# Covering a strand and a helix: a nanobody on UPF0235 protein CL891_00085

## The surface the binder covers

The target is UPF0235 protein CL891_00085 from Dehalococcoidia bacterium, and the binder is a nanobody. The nanobody covers a largely greasy patch where an exposed strand runs beside a helix, with polar groups around its rim. Every structure and every outcome below is computed by a prediction model; no assay has measured any of it.

Target sequence: MSYLKIKVQTNAKQSGVVNFIGGVLKVRVRAVPVDGKANLELVDLLGKILKLDSSEIRLVRGSRSRDKLVELKGISDEEIGQRISIDAS

Starting binder sequence: QVQLQESGGGLVQAGGSLRLSCAASGSISRYLAVGWYRQAPGKQREFVAISFLRNTEYAGSVKGRFTISRDNAKNTVYLQMNSLEPEDTAVYYCNVESINSQYWGQGTQVTVSA

Modelled complex:
């Protein structure tokens, strides 16, 4: 199990990873911050970047907050970093 | 486990420039981000600059004056500091980050006199 601290920016023109400062991954999503739409897009984005199914991605904290903690199954911290680096290249 | 060593600090007059270097004992390309922080006496360590993938970000107080860069082949991170002000006086720390891990250098003193 690996955990990932995320700060979400909603209403963006494009989804993607923005930066990584002090252990927190900043992510932008197109979704508006209503009815869990941002959370669904976040899970979808992480699944694409990390090559994980939605069942392997669980929002542990911050369902109503821009500051989120996500639990990831079947992936190491090192692999998370590698996948993020590959996605941005 | 990487070891980091900063250099290039010193005493400089206001308006001057310094270039800090951070030599790593291993590959810095393995890390998600490389950066610089600083700590003035009696204050908390604060963010200065970060290189994350192809993006850079700066603290507002140094934007336009400081430039982070890196040379992955030499495993070295740089901070070019221009138009220095007395308020830039601090110990400057190099840092590398991975998911859930941070590694720090020992720091180098920068002192800017009026």

Residues are numbered sequentially along each chain, not by an antibody scheme. On the target, the strand offers V17, V18, N19, F20 and I21, followed by the loop residues G22 and G23. The helix offers D77, I80, I84, S85 and A88, with S89 just beyond it, and Y3 and L4 lie on a neighboring strand. In the starting model, the binder's CDR1 places L32 against F20 and I84. CDR2 lays F52 along the strand, and CDR3 brings I99 and N100 to L4, I80 and D77.

In each step, a swap is judged against the working design, which is the best version so far. A swap joins the working design only if it is predicted to improve it.

## CDR2 and CDR1 along the strand

Problem: R54 sits in CDR2, near the end of the target's helix. Can R54Y be regarded as beneficial for engagement of the target?

Solution: No, it is predicted to be detrimental, and the working design keeps R54. The arginine rests against the target's S89. With tyrosine, the model no longer settles on a dependable placement, so there are no new contacts to compare. Losing one neighbor at the rim doesn't explain the result well; the bulk of the aromatic ring may contribute.

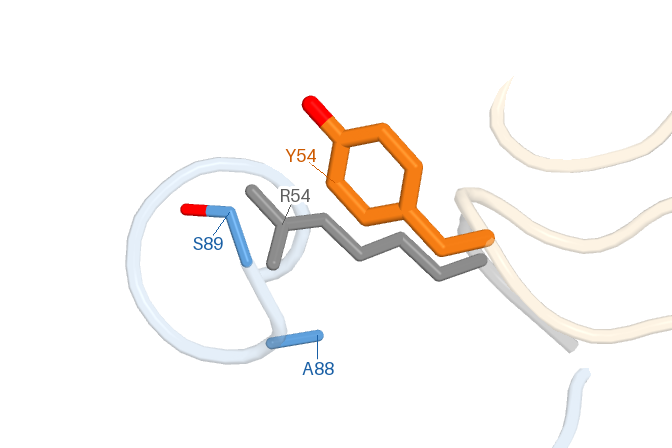
Close-up of R54Y near the target's A88 and S89, with the old side chain in gray, the new one in orange and the target's residues in blue. Each close-up shows one of several predicted models, with close polar atoms joined by dashes; the text goes by what most predictions agree on, which may be fewer bonds.

Problem: F52 is also in CDR2, facing the strand. Rate F52T: helps, hurts, or neutral?

Solution: Hurts, and by a large margin in the prediction, so F52 stays. The phenylalanine lies across the target's V17, V18, N19 and F20. The threonine version has no reliable modelled pose. A likely reason is that threonine is too small and too polar to replace that broad greasy contact.

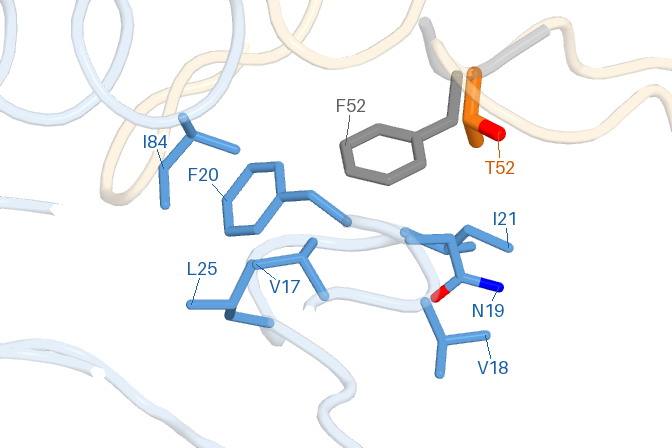
Close-up of F52T with the target's V17, V18, N19, F20, I21, L25 and I84.

Problem: A33 is in CDR1, close to the middle of the strand. Would A33S make the binder better?

Solution: Probably, yes; the model ranks it plainly ahead, and S33 enters the working design. The alanine only grazes the target's F20. The serine side chain forms a hydrogen bond to the backbone of F20. This probably accounts for the gain, since serine's hydroxyl can make such a bond and alanine's methyl cannot.

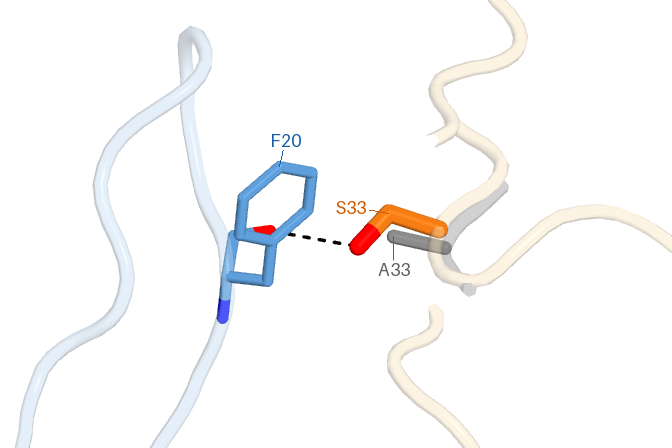
Close-up of A33S beside the target's F20.

Problem: The same CDR1 position now holds serine. Assess whether the S33Q variant is likely to gain or lose affinity for the target.

Solution: Likely to lose affinity, with a large predicted drop, so S33 stays. The serine's hydrogen bond to the backbone of the target's F20 has no counterpart to inspect, because the glutamine variant yields no trustworthy pose. Glutamine is polar too, so polarity alone doesn't seem to be enough here; its greater size is the more likely problem.

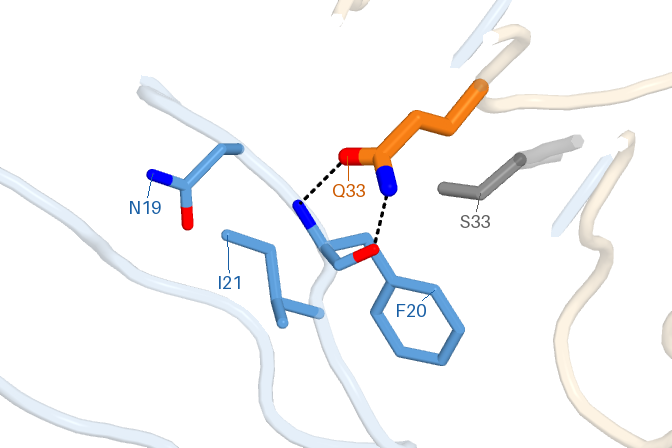
Close-up of S33Q with the target's N19, F20 and I21.

Problem: E57 lies at the far end of CDR2, next to the strand. Can E57H be regarded as beneficial for engagement of the target?

Solution: No, it is predicted to be inconsequential, and E57 is retained. The glutamate hydrogen-bonds to the target's N19 and sits against it. The histidine still touches N19 but sends its hydrogen bond to the backbone of V18 instead. Elsewhere, the binder's I99 loses its contact with the target's L4. One polar contact replacing another plausibly explains why so little changes.

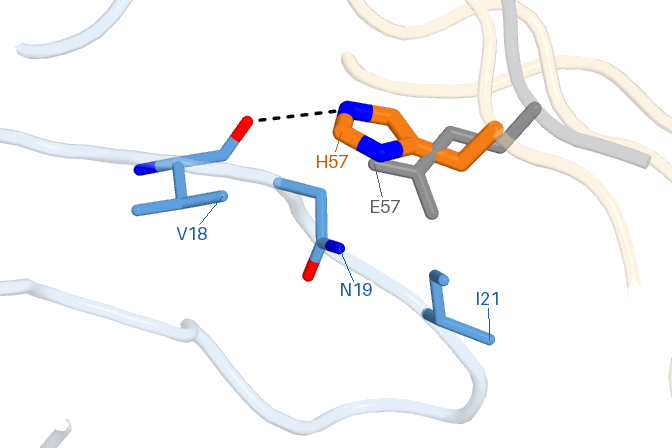
Close-up of E57H with the target's V18, N19 and I21.

Problem: N55 is in CDR2, beside the target's V18. Rate N55I: helps, hurts, or neutral?

Solution: Hurts, according to the prediction, and N55 remains. In the current model the asparagine makes only light contact with V18, and the isoleucine does just the same. The listed contacts therefore don't explain the loss.

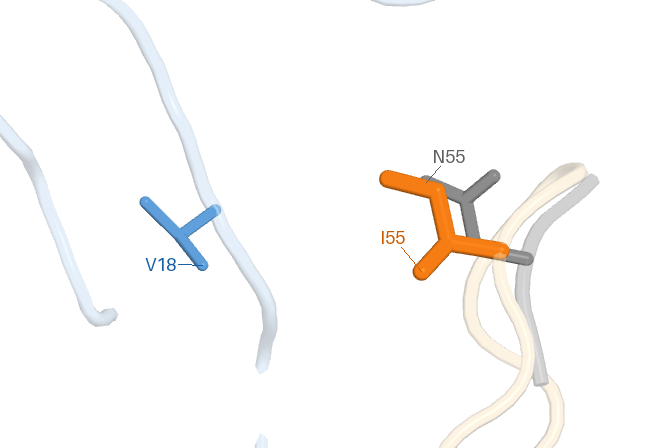
Close-up of N55I beside the target's V18.

Problem: L32 is in CDR1, where the binder meets both the strand and the helix. Would L32Q make the binder better?

Solution: Probably not; it looks much worse in the prediction, and L32 stays. The leucine nestles against the target's F20 and I84, both greasy. With glutamine, the modelled pose can't be trusted. Putting a polar amide among greasy neighbors is the likely cost.

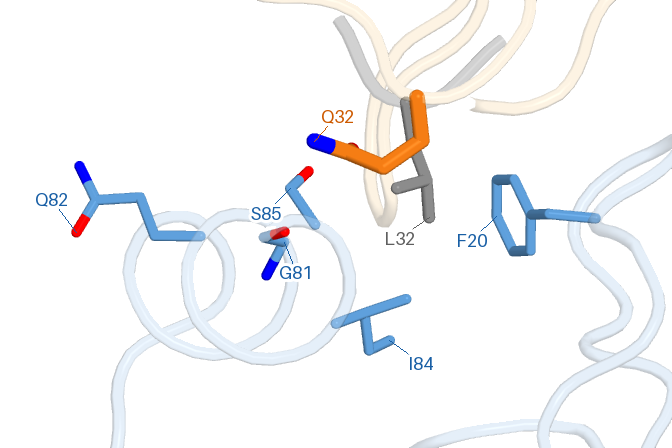
Close-up of L32Q with the target's F20, G81, Q82, I84 and S85.

## CDR3 and its neighbors at the helix

Problem: S98 and N100 flank I99 in CDR3. Assess whether the S98A + N100S variant is likely to gain or lose affinity for the target.

Solution: Likely to gain affinity, by a plain predicted margin, and both swaps join the working design. Position 98 touches the target's F20 only lightly, before and after. At 100, the asparagine side chain hydrogen-bonds to D77 and to the backbone of Y3. Serine keeps the D77 bond and contact but loses the one to Y3, and I99 loses its contact with L4. The model shows contacts lost, not gained, so they don't explain the improvement. Nor can it be credited to either swap alone.

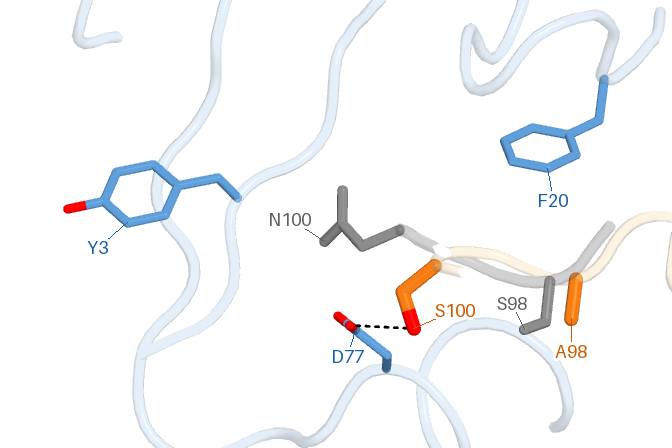
Close-up of S98A + N100S with the target's Y3, F20 and D77.

Problem: I99 and S100 are neighbors in CDR3, facing the helix. Can I99Y + S100R be regarded as beneficial for engagement of the target?

Solution: No, it is predicted to be strongly detrimental, and both residues stay. The isoleucine fits against the target's F20, D77 and I80, while S100 hydrogen-bonds to D77. The double variant loses any convincing pose. Arginine's positive charge might have suited the acidic D77, so the added bulk is a likelier cause, though the pair can't be untangled.

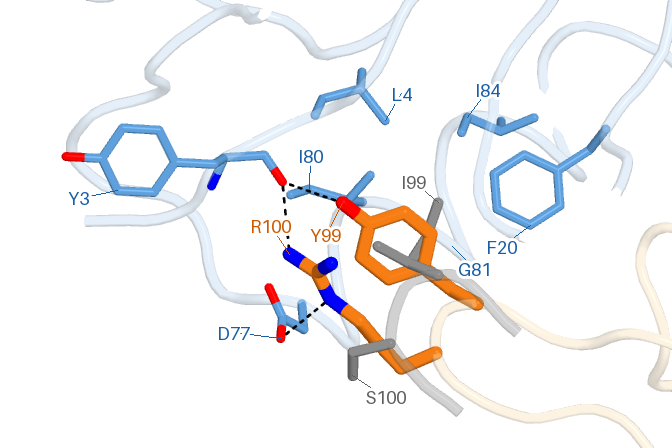
Close-up of I99Y + S100R with the target's Y3, L4, F20, D77, I80, G81 and I84.

Problem: I50 begins the CDR2 contact surface, against the target's I21. Rate I50H: helps, hurts, or neutral?

Solution: Helps, by a plain predicted margin, and H50 enters the working design. The isoleucine only presses on I21. The histidine keeps that contact and adds hydrogen bonds to N19 and to the backbone of F20. Nearby, the binder's F52 gains contact with I84, while E97 loses its contact with G22. The likely advantage is a side chain that can touch a greasy neighbor and also hydrogen-bond to the strand.

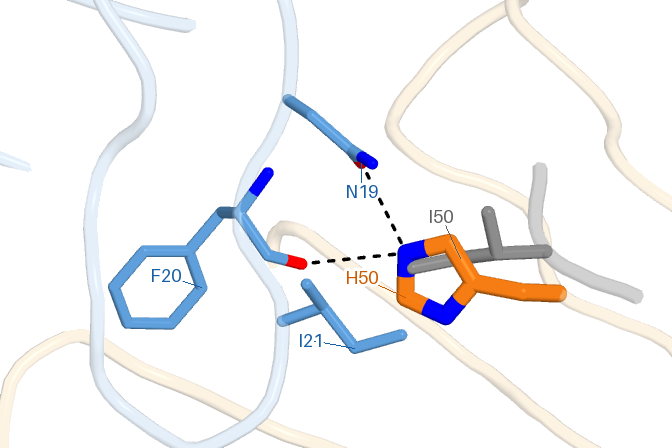
Close-up of I50H with the target's N19, F20 and I21.

Problem: I99 sits at the center of the CDR3 contact. Would I99S make the binder better?

Solution: Probably not; it looks far worse in the prediction, and I99 is kept. The isoleucine reaches the target's L4, F20, D77 and I80. The serine variant leaves the model without a firm placement. Serine is small and polar, so it probably can't fill this mostly greasy space.

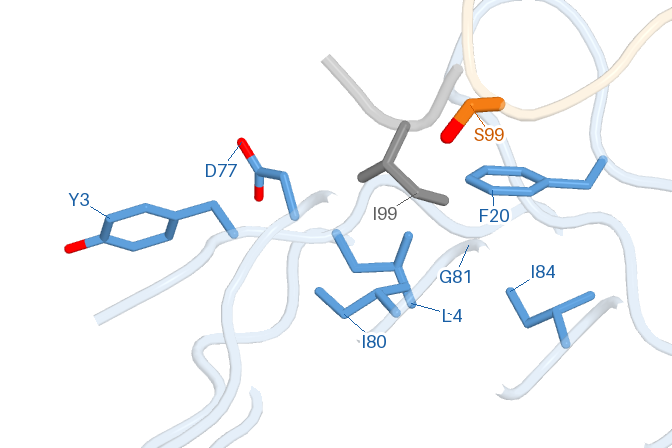
Close-up of I99S with the target's Y3, L4, F20, D77, I80, G81 and I84.

Problem: L32, the CDR1 leucine between strand and helix, is tested again. Assess whether the L32D variant is likely to gain or lose affinity for the target.

Solution: Likely to lose affinity, with a large predicted drop, so L32 stays. In the working design, the leucine contacts the target's F20, G81, I84 and S85. No pose of the aspartate variant is predicted with confidence. A negative charge beside F20 and I84 is a probable penalty.

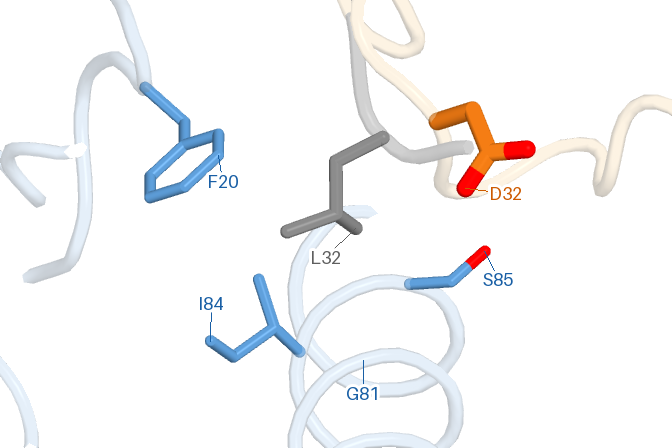
Close-up of L32D, with the variant laid onto the earlier design's pose, near the target's F20, G81, I84 and S85.

Problem: S100 in CDR3 faces the target's D77. Can S100N be regarded as beneficial for engagement of the target?

Solution: Yes, it is predicted to be beneficial, by a plain margin, and N100 returns to the working design. The serine hydrogen-bonds to D77 and rests against it. The asparagine does both and also regains a hydrogen bond to the backbone of Y3, perhaps because its side chain is larger and still polar. This suggests that N100S was not the useful half of the earlier pair, although the rest of the design has changed since then.

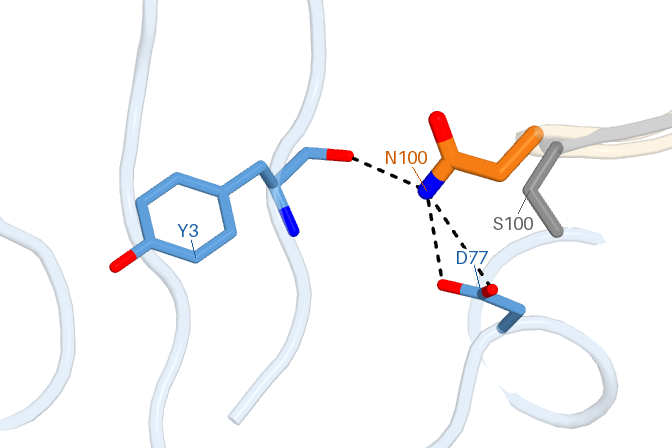
Close-up of S100N with the target's Y3 and D77.

Problem: I99 is now exchanged for a residue of the same size and greasiness. Rate I99L: helps, hurts, or neutral?

Solution: Hurts, and severely in the prediction, so I99 stays. The leucine still meets the target's L4, F20, D77 and I80, exactly as the isoleucine does. The visible losses are next door: L32 no longer contacts S85, and N100 no longer rests against D77. Those changes explain the drop only in part; the different shape of the side chain may matter.

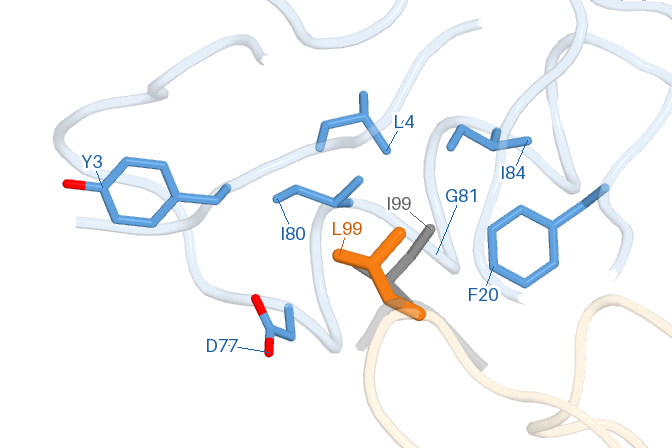
Close-up of I99L with the target's Y3, L4, F20, D77, I80, G81 and I84.

## CDR2 and CDR1 revisited

Problem: F52 in CDR2 spans the strand and now reaches the helix. Would F52S make the binder better?

Solution: Probably not; it looks plainly worse in the prediction, and F52 stays. The phenylalanine covers the target's V17, V18, N19, F20 and I84. The serine touches N19 and I21 and hydrogen-bonds to the backbone of F20. The binder's L53 gains contact with N19 and I84, and E97 with G22, but H50 loses both its hydrogen bonds and S33 its packing against F20. The new polar bond probably doesn't make up for the lost greasy cover.

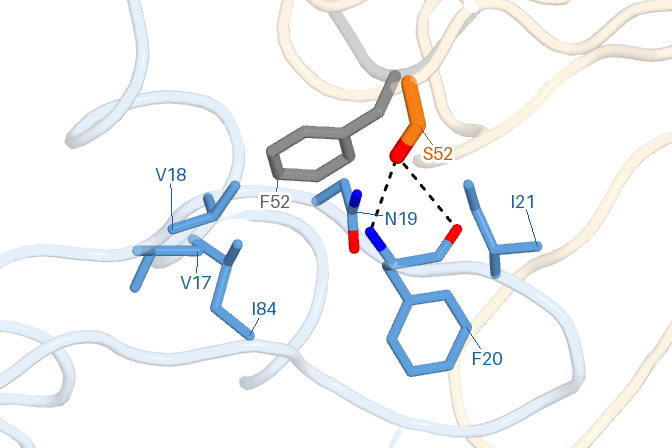
Close-up of F52S with the target's V17, V18, N19, F20, I21 and I84.

Problem: F52 in CDR2 and A98 in CDR3 are changed together. Assess whether the F52T + A98I variant is likely to gain or lose affinity for the target.

Solution: Likely to lose affinity, by a large predicted margin, and neither swap is kept. The phenylalanine's broad contact gives way to a threonine that hydrogen-bonds to N19 and touches I21. Position 98 still only brushes F20. The binder's S29 gains contact with E78, and L53 gains N19, partly through a backbone hydrogen bond. In exchange, L32 loses I84 and S85, and S33 loses its packing against F20. F52T alone also did badly in an earlier design, so the lost aromatic cover is a plausible cause; the isoleucine's share is unknown.

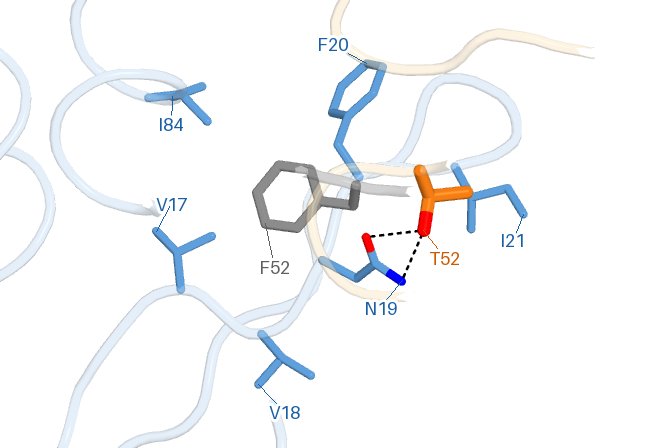
Close-up of F52T, from the F52T + A98I pair, with the target's V17, V18, N19, F20, I21 and I84.

Problem: S33 in CDR1 sits close against the strand. Can S33W be regarded as beneficial for engagement of the target?

Solution: No, it is predicted to be strongly detrimental, and S33 stays. The serine hydrogen-bonds to the backbone of the target's F20 and sits against its side. For the tryptophan variant, the model commits to no pose. The likely trouble is size: a large ring system replaces one of the smallest side chains.

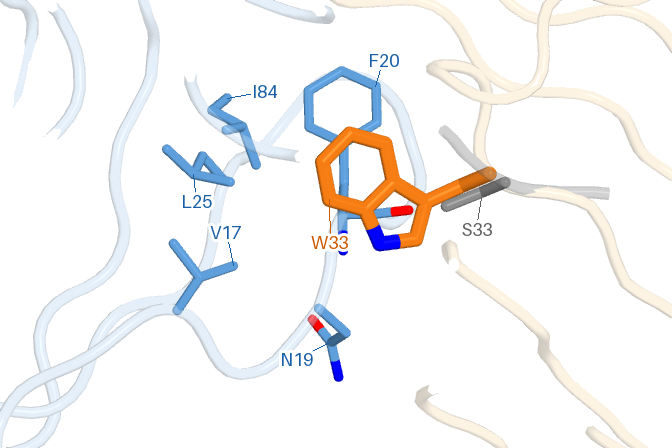
Close-up of S33W with the target's V17, N19, F20, L25 and I84.

Problem: R54 in CDR2 lies at the rim, by the end of the helix. Rate R54E: helps, hurts, or neutral?

Solution: Neutral, as far as the prediction can tell, and R54 is retained. The arginine hydrogen-bonds to the backbone of the target's A88, whereas the glutamate finds no lasting partner. Even reversing the charge costs little, so this rim contact probably contributes little.

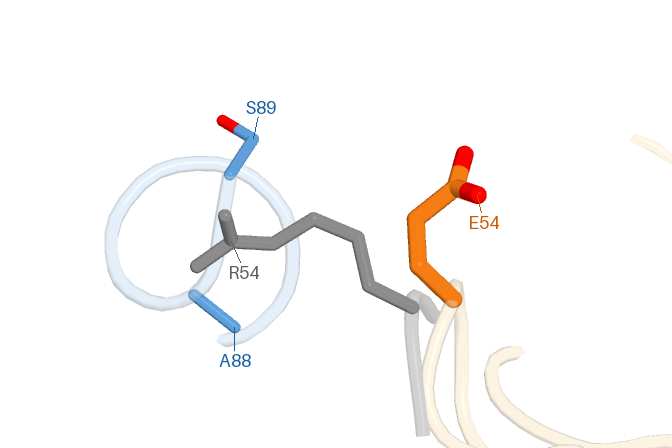
Close-up of R54E with the target's A88 and S89.

Problem: N55 in CDR2 sits beside V18 and N19 of the strand. Would N55M make the binder better?

Solution: Probably not; it looks unchanged in the prediction, and N55 stays. The asparagine hydrogen-bonds to the backbone of the target's V18. The methionine gives that up and leans on N19 instead. One modest contact seems to replace another.

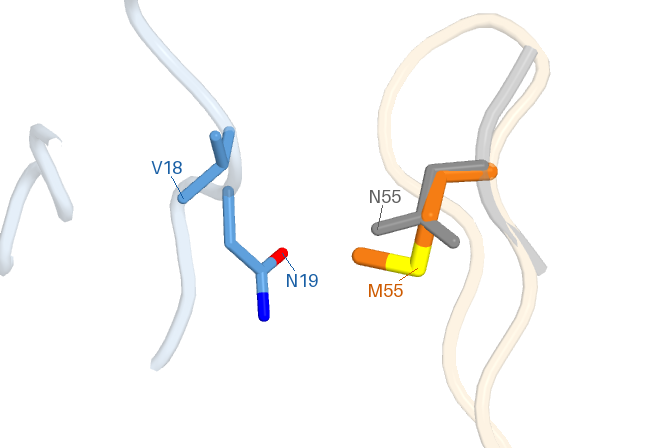
Close-up of N55M with the target's V18 and N19.

## The assembled interface

The best design overall is the working design as it now stands. It differs from the start by A33S, I50H and S98A, and is predicted to bind far better than the starting nanobody.

Final binder sequence: QVQLQESGGGLVQAGGSLRLSCAASGSISRYLSVGWYRQAPGKQREFVAHSFLRNTEYAGSVKGRFTISRDNAKNTVYLQMNSLEPEDTAVYYCNVEAINSQYWGQGTQVTVSA

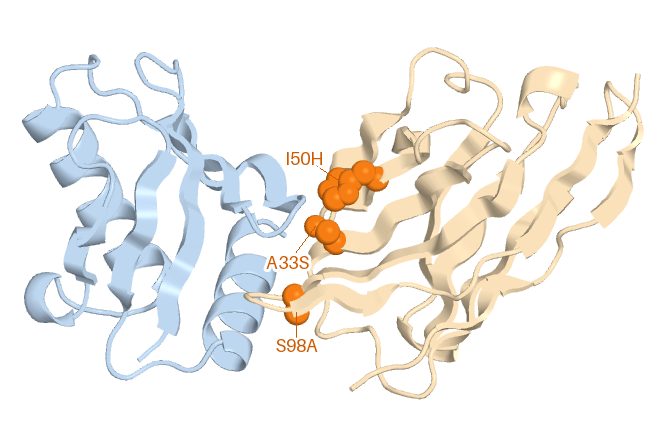
The whole final complex, with the target in pale blue, the binder in pale orange and the side chains that differ from the start shown as orange spheres.

## What this target wants from a binder

The predictions favor a greasy core on the binder, set against the target's F20, I80 and I84. L32, F52 and I99 supply it. Polar or charged replacements at L32 are predicted to fail badly, and small polar ones at F52 and I99 also lose. I99 is exacting: even leucine is predicted to be much worse.

Around that core, the predictions favor side chains that hydrogen-bond to the strand without crowding it. Position 33 wants something small and polar: serine improves on alanine, while glutamine and tryptophan both look far too costly. Position 50 favors histidine over isoleucine, with contacts to I21, N19 and the backbone of F20. At position 100, asparagine is preferred to serine, reaching both D77 and the backbone of Y3.

Alanine at 98 is less certain, because it arrived together with another swap and its contacts barely changed. The rim of CDR2 is more tolerant, but not freely so. Position 54 accepts glutamate but not tyrosine, position 55 accepts methionine but not isoleucine, and histidine at 57 changes little. L53 and E97 also contact the target in the final model, but neither was varied, so their importance remains open.